The target is a DUF6314 domain-containing protein from Alysiella, possibly just one domain of it.

Target sequence: MLLGIQNRFRQITSLTFTSRSQAGSQMNWHMNGTGTVAVRETPQSLDFDETITLSNGRIAHDKKRWRFSGSQLYFDRFRNGDYEQIFEFAYQNGEWVLQKHYWCDPDDYHASLQIEPQLIVFTIYVHSSRKNECLRYEYVAK

Starting nanobody, numbered sequentially along the chain: QVQLQESGGGLVQAGGSLRLSCAASGSIISGGYVGWYRQAPGKQREFVAISMIFLSIYAGSVKGRFTISRDNAKNTVYLQMNSLEPEDTAVYYCNVKNGGDDYWGQGTQVTVSA

This is the structural model for those sequences.
């Protein structure tokens, strides 16, 4: 999936979202939702503006940025008025492999990125003494 | 002892904007879930918005008009309220949930006149 990956992301229009608190978590955070992605392209990035309708009727928003550079892919998240790099993935042996965990005291973040023929799966894990959380984004192109 | 203090409420005409602030006296914003609730006279307190680690969640009634944000360095949470309607009139409460602890502010009044 090295070639054409940016075009796959460019064509994303919708997503399914799940969030689960896993064993040992004190957060009890369980959510499901579906939504849309508005994709805006710049010379080196695809900016995702995500709107998710949750099963309880609430609306979730997030702004994500994906930057593509050869066999490397960077994930940025919009925070405090600007984008901050959170993850770097490198293409290794047919897979996109996370290069480094992201530390935001007291939380440790890691992620996986799976590119399948009709689905892009981005999973974020958050760990601390009080958190064990899994956020899963399933992106679909049209 | 950690305390939350809201500010920025007031009287505004319909269609106007206000920005609420919530300052924490301790370092509870980073790593926590921070949010806003409101209570109109004679009604139950209702959810408005919450900022989680990777997303912000809003009540359907404020969709597109309100934006929650936070500044972890200042231990402060904000609620930007645009296109205000008389139905938004309420006392607005800041809330922080962190590791099983639940903190509430004392509230700030928002009044939207027709």
């Amino acid at each position: 999936m090295l070639l054409g990956i940016q075009n796959r992301f460019r064509q994303i229009t919708s997503l399914t979202f799940t969030s689960r608190s896993q064993a040992g978590s004190q957060m009890n955070w369980h959510m499901n939702g579906t939504g849309t992605v508005a994709v805006r392209e710049t010379p080196q990035s695809l900016d995702f503006d995500e709107t998710i309708t949750l099963s309880n009727g609430r609306i979730a928003h997030d702004k994500k940025r994906w930057r593509f550079s050869g066999s490397q892919l960077y994930f940025d998240r919009f925070r405090n008025g600007d984008y901050e790099q959170i993850f770097e993935f490198a293409y290794q042996n047919g897979e996109w492999v996370l290069q480094k965990h992201y530390w935001c005291d007291p939380d440790d973040y890691h992620a996986s990125l799976q590119i399948e023929p009709q689905l892009i799966v981005f999973t974020i894990y958050v760990h601390s003494s009080r958190k064990n959380e899994c956020l899963r984004y399933e992106y679909v192109a049209k | 002892q950690v305390q939350l203090q809201e500010s920025g409420g007031g009287l505004v005409q319909a269609g106007g904007s206000l920005r609420l602030s919530c300052a924490a006296s301790g370092s509870i914003i980073s790593g926590g879930y921070v949010g806003w609730y409101r209570q109109a006279p004679g009604k139950q307190r209702e959810f408005v918005a919450i900022s989680m680690i990777f997303l912000s969640i809003y009540a359907g009634s404020v969709k597109g008009r309100f934006t929650i944000s936070r500044d972890n360095a200042k231990n402060t949470v904000y609620l930007q309220m645009n296109s205000l309607e008389p139905e938004d009139t309420a006392v607005y409460y800041c809330n922080v949930k962190n590791g099983g602890d639940d903190y509430w502010g004392q509230g700030t009044q928002v009044t939207v006149s027709a």

All structures and changes in binding described here come from computation, not from experiment.

What does I57->L do? The binder's I57, in CDR2, rests against the target's M31, L54, R58 and A60.

Prediction: The mutant is inferior to the starting design by the score, and the calculation finds no reliable placement for it. Leucine is equally large and hydrophobic, so this site probably depends on the shape of isoleucine, whose branch near the backbone also suits a strand.

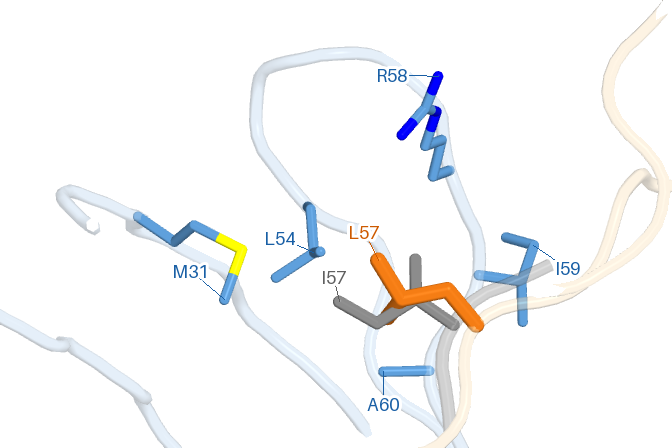
I57->L beside the target's M31, L54, R58, I59 and A60, with the old side chain gray, the new one orange and target residues blue. Each close-up shows one of several predicted models, with close polar atoms joined by dashes; some don't hold up in repeat predictions, and the text doesn't count them.

How does Y33->M fare? This CDR1 tyrosine lies against the target's M27 and W29.

Prediction: The score is essentially unchanged, and the starting design remains the running best. M33 keeps W29 but loses M27, while the binder's I53 gains the target's W29 and its L55 gains A60. A flexible hydrophobic side chain seems an adequate substitute for the ring.

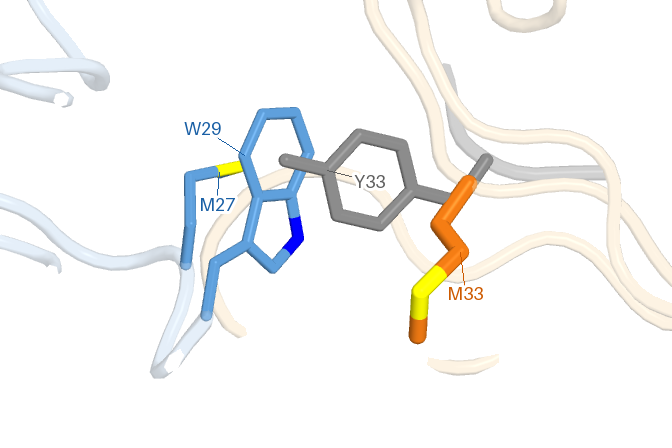
Y33->M with the target's M27 and W29.

What follows from G31->L + I57->R? The backbone of G31, in CDR1, hydrogen-bonds to the target's K131, and I57 occupies the patch around the target's M31 and L54.

Prediction: The calculation strongly disfavors the pair and cannot settle on a binding geometry. Arginine may clash with the target's like-charged R58, and leucine may crowd CDR1, but their effects cannot be separated here.

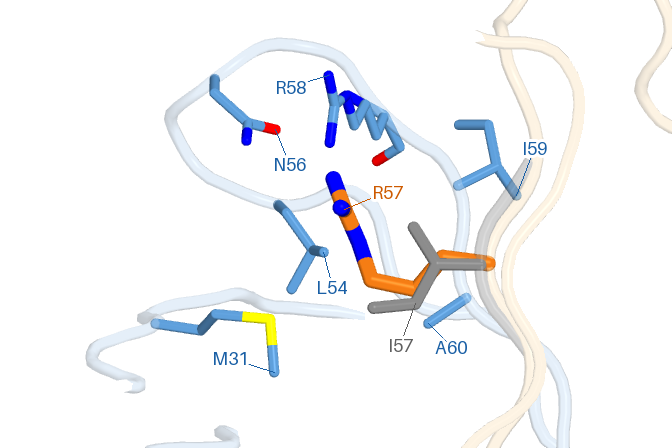
I57->R overlaid on the earlier pose, near the target's M31, L54, R58 and A60.

What about G31->A + L55->N? G31 supplies the backbone bond to the target's K131, while L55, in CDR2, touches the target's F17.

Prediction: Predicted binding is much weaker, with no dependable pose. Polar asparagine is plausibly a poor partner for a phenylalanine ring, though the added methyl group at position 31 could also contribute.

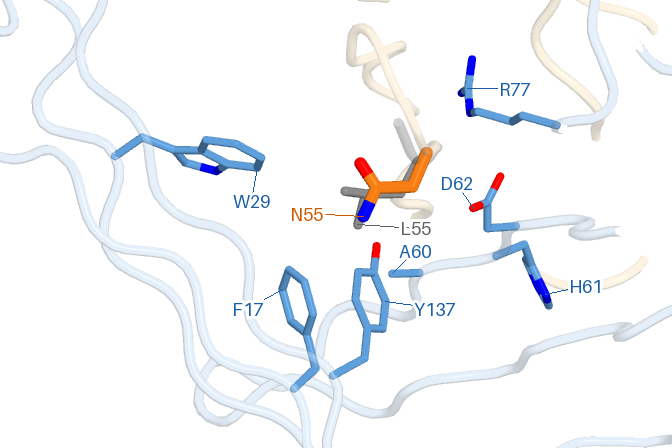
L55->N overlaid on the earlier pose, among the target's F17, W29, A60 and Y137.

How does M52->P + I57->E compare? These CDR2 residues both touch the target's M31, with M52 also reaching W29 and I57 reaching L54, R58 and A60.

Prediction: This mutant is far inferior by the score, and its placement is uncertain. Proline restricts the backbone and glutamate brings charge to a largely hydrophobic patch, so either could be responsible.

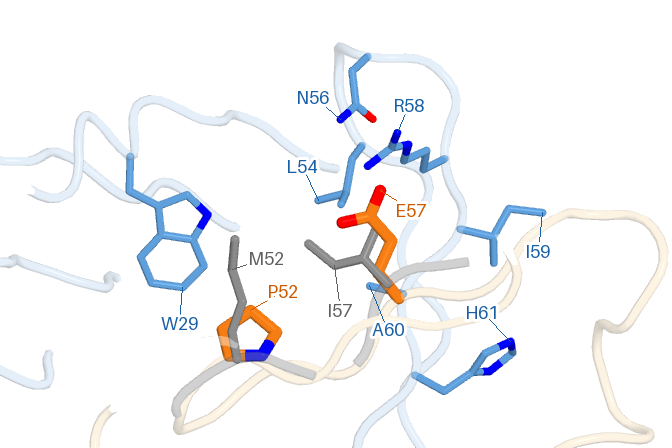
M52->P + I57->E near the target's W29, L54, R58 and A60.

What happens with I57->M? The isoleucine being replaced sits among the target's M31, L54, R58 and A60.

Prediction: The mutation is strongly disfavored by the calculation, again without a trustworthy pose. Together with the leucine result, this suggests that hydrophobicity is not enough and that the site prefers isoleucine's compact branching.

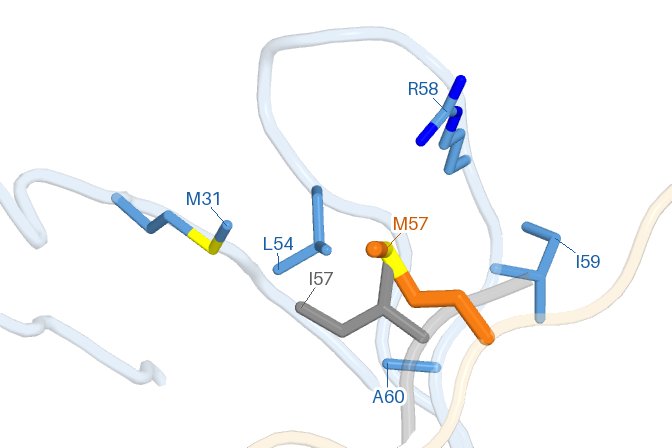
I57->M with the target's M31, L54, R58, I59 and A60.

Where does I53->L lead? The binder's I53, in CDR2, leans on the target's Y109.

Prediction: Predicted binding is stronger, and this mutant becomes the running best. L53 leaves Y109 for the target's V126, E133 and L135. Elsewhere, the binder's Y33 meets the target's K131, the backbone of N98 hydrogen-bonds to the target's R130, and D101 forms a salt bridge with that arginine. Moving the branch outward may let the nanobody settle differently, so the gain could come partly from these more distant contacts.

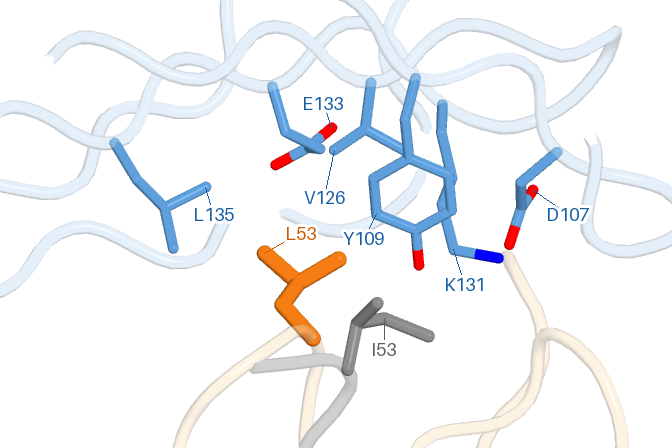
I53->L with the target's Y109, V126, E133 and L135.

What is the effect of S30->Y + Y58->K? S30, in CDR1, hydrogen-bonds to the backbone of the target's D105. Y58, in CDR2, pairs backbone to backbone with the target's I59 and touches H61.

Prediction: The pair falls far below the running best by the score, and no convincing complex emerges. Tyrosine may be too large to reproduce the serine's bond, while lysine gives up an aromatic surface against H61. Neither mutation is tested alone.

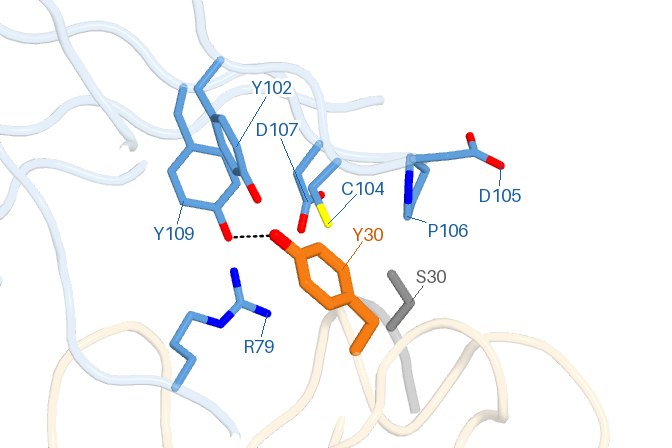
S30->Y near the target's C104, D105, P106 and D107.

What does M52->P do by itself? The binder's methionine spans the target's W29 and M31.

Prediction: The calculation disfavors it. P52 retains W29 but loses the target's M31, as does the binder's I57, and Y33 parts from the target's K131. Proline is probably too short to cover the patch, and its rigidity may disturb CDR2.

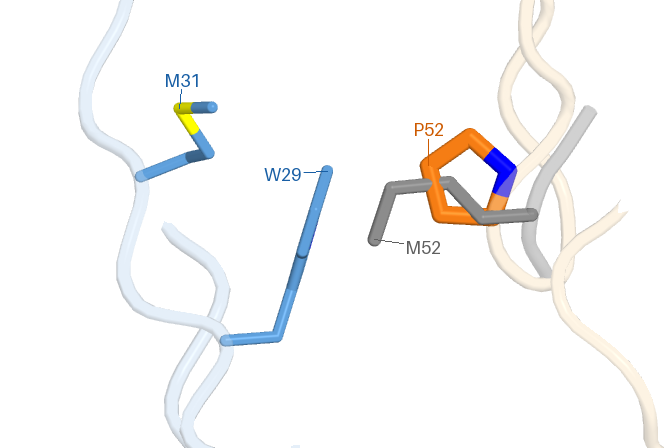
M52->P with the target's W29 and M31.

How does L53->A + S56->D turn out? L53 contacts the target's V126, E133 and L135, while S56, also in CDR2, makes a backbone-to-backbone hydrogen bond with the target's H61.

Prediction: Predicted binding is about level, so the running best stands. A53 touches the target's Y109 and bonds through its backbone to R77, and D56 preserves the H61 bond, which needs no particular side chain. The binder's L55 gains the target's A60, while Y33 loses K131. The new contacts may offset the lost leucine, although each mutation's share is unknown.

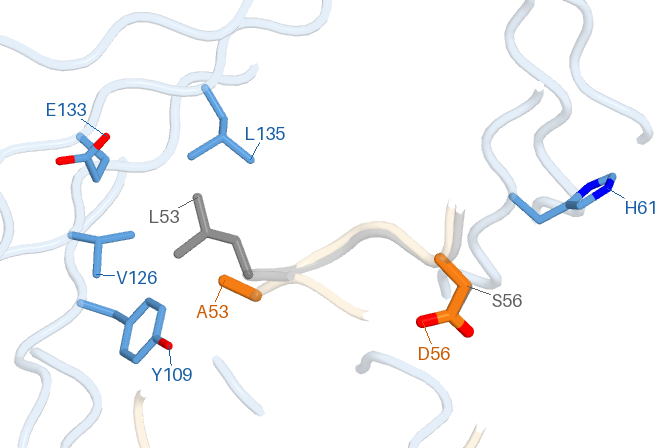
L53->A + S56->D with the target's H61, Y109, V126, E133 and L135.

What comes of G31->L alone? The binder's glycine uses only its backbone to bond to the target's K131.

Prediction: It is inferior by the score. L31 keeps that bond and touches the target's P106, and L53 gains the target's W29. However, the binder's S30, I50 and D101 lose the target's D105, W29 and R130, respectively. Accommodating leucine appears to shift the binder at the expense of existing interactions.

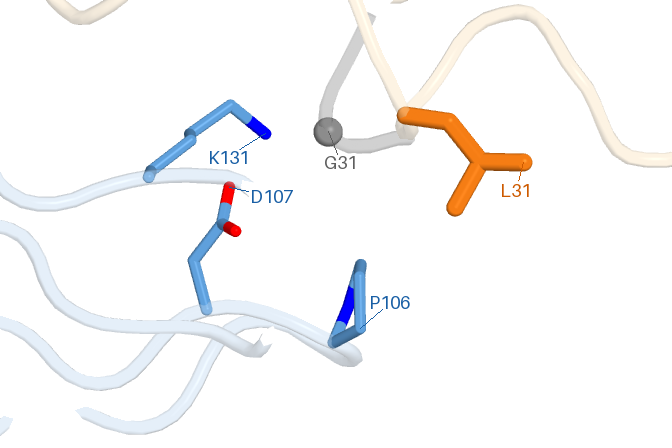
G31->L beside the target's P106, D107 and K131.

What does G100->S + D102->N bring? Both lie in CDR3, where G100 only grazes the target's Q26 and R130 and D102 has no lasting contact.

Prediction: The calculation favors this mutant, which takes over as the running best with L53 retained. S100 still only brushes the same residues, and N102 stays clear, so contacts do not explain the gain. A less flexible loop or the removal of a negative charge might help, but neither mutation can be credited separately.

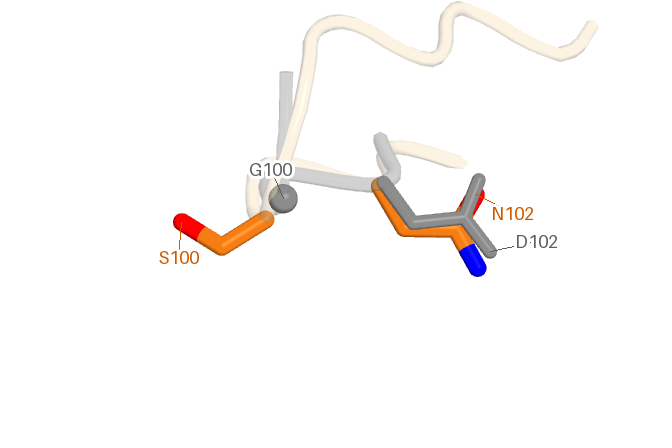
G100->S + D102->N, with no target residue near enough to draw.

How is F54->R received? The ring of this CDR2 residue nestles among the target's R77, I86, Y109 and I124, and its backbone hydrogen-bonds to R77.

Prediction: Predicted binding is far weaker, and the mutant cannot be placed reliably. The likely cause is a positive charge entering a mostly hydrophobic pocket that already has an arginine beside it.

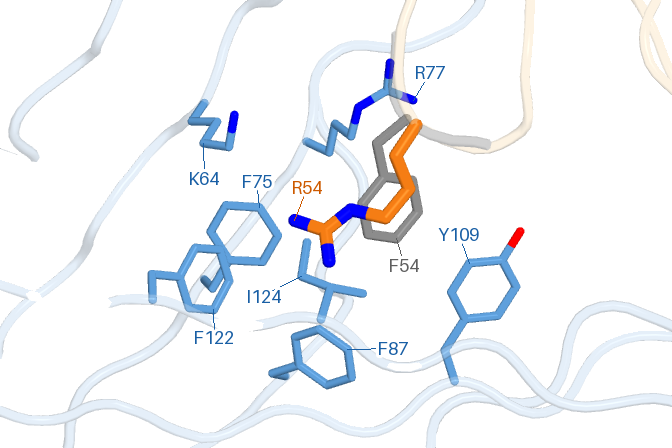
F54->R overlaid on the earlier pose, among the target's F75, R77, Y109 and I124.

What results from G99->S? This CDR3 glycine makes only glancing contact with the target's Q26, M27 and R130.

Prediction: The mutant is far inferior by the score. S99 touches and hydrogen-bonds to the target's Q26, but the binder's Y33 loses M27, and both Y33 and L53 lose the target's K131. Even a small side chain may alter how the loop sits, outweighing the new bond.

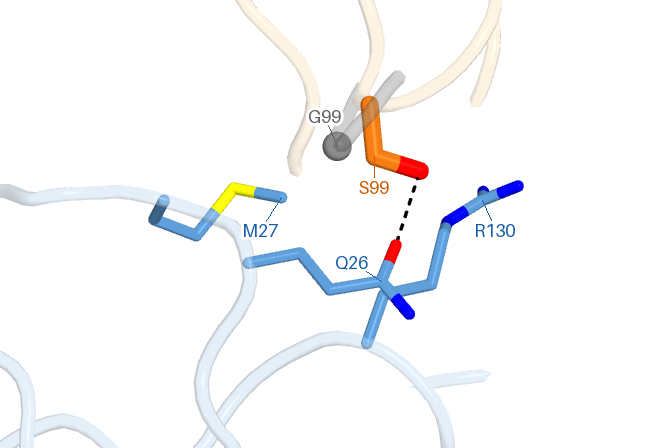
G99->S with the target's Q26, M27 and R130.

And G99->Q? The same glycine skims the target's Q26, M27 and R130.

Prediction: The calculation heavily disfavors glutamine too. Q99 lies against the target's Q26, and the binder's Y33 and L53 lose the same contacts as with serine. Similar results from different lengths suggest a need for glycine's small size or backbone freedom.

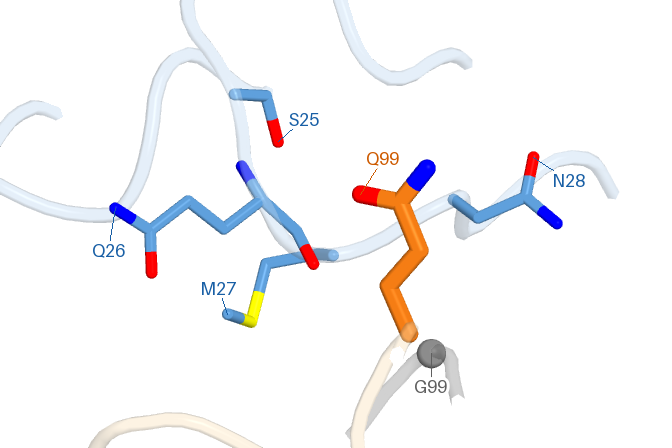
G99->Q near the target's S25, Q26, M27 and N28, with the earlier binder overlaid on the new pose.

What does G32->A change? This CDR1 glycine has no persistent contact with the target.

Prediction: The mutant is superior by the score and becomes the running best. A32 makes no steady contact either, and the binder's Y33 loses the target's K131, so the contacts offer no explanation. Alanine may steady CDR1 by limiting its backbone freedom.

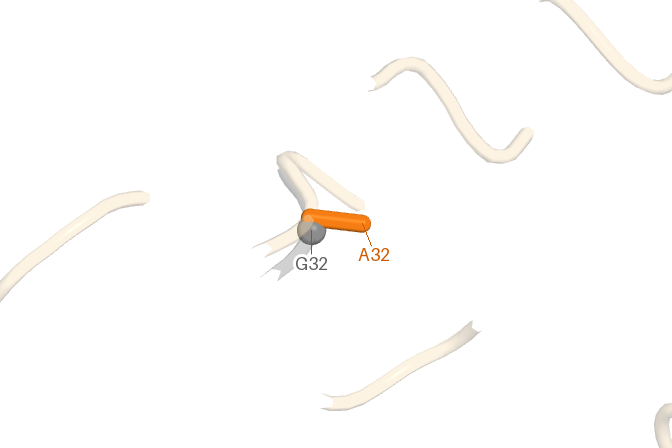
G32->A, with no target residue close enough to show.

The overall best carries G32->A + I53->L + G100->S + D102->N. Its predicted binding is much stronger than that of the starting design, and its interface is modelled with confidence.

Final sequence: QVQLQESGGGLVQAGGSLRLSCAASGSIISGAYVGWYRQAPGKQREFVAISMLFLSIYAGSVKGRFTISRDNAKNTVYLQMNSLEPEDTAVYYCNVKNGSDNYWGQGTQVTVSA

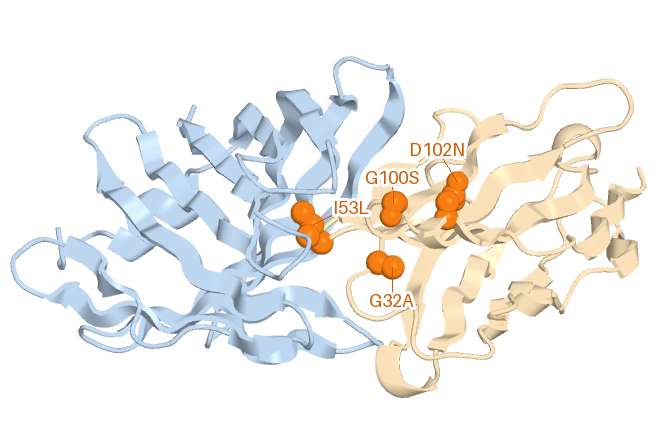
The final complex, with the target pale blue, the binder pale orange and the side chains that differ from the start as orange spheres.

For this target, the predictions favor a hydrophobic CDR2 with closely fitted side chains. They prefer isoleucine at binder position 57 against the target's M31, L54, R58 and A60, methionine at 52 across W29 and M31, and phenylalanine at 54 in the pocket formed by R77, I86, Y109 and I124. Leucine is favored over isoleucine at 53, although alanine does comparably when paired with D56. L55 covers the target's F17, and the backbones of binder residues 56 and 58 pair with the target's H61 and I59.

Around this core, the favored design bonds S30 and G31 to the target's D105 and K131, and N98 and D101 to its R130. Binder position 33 accepts tyrosine or methionine against the target's W29. Alanine at 32 and the S100 and N102 pair are favored despite little direct contact. The calculations argue against arginine at 54, proline at 52, leucine at 31, replacing G99, and even conservative substitutes for I57.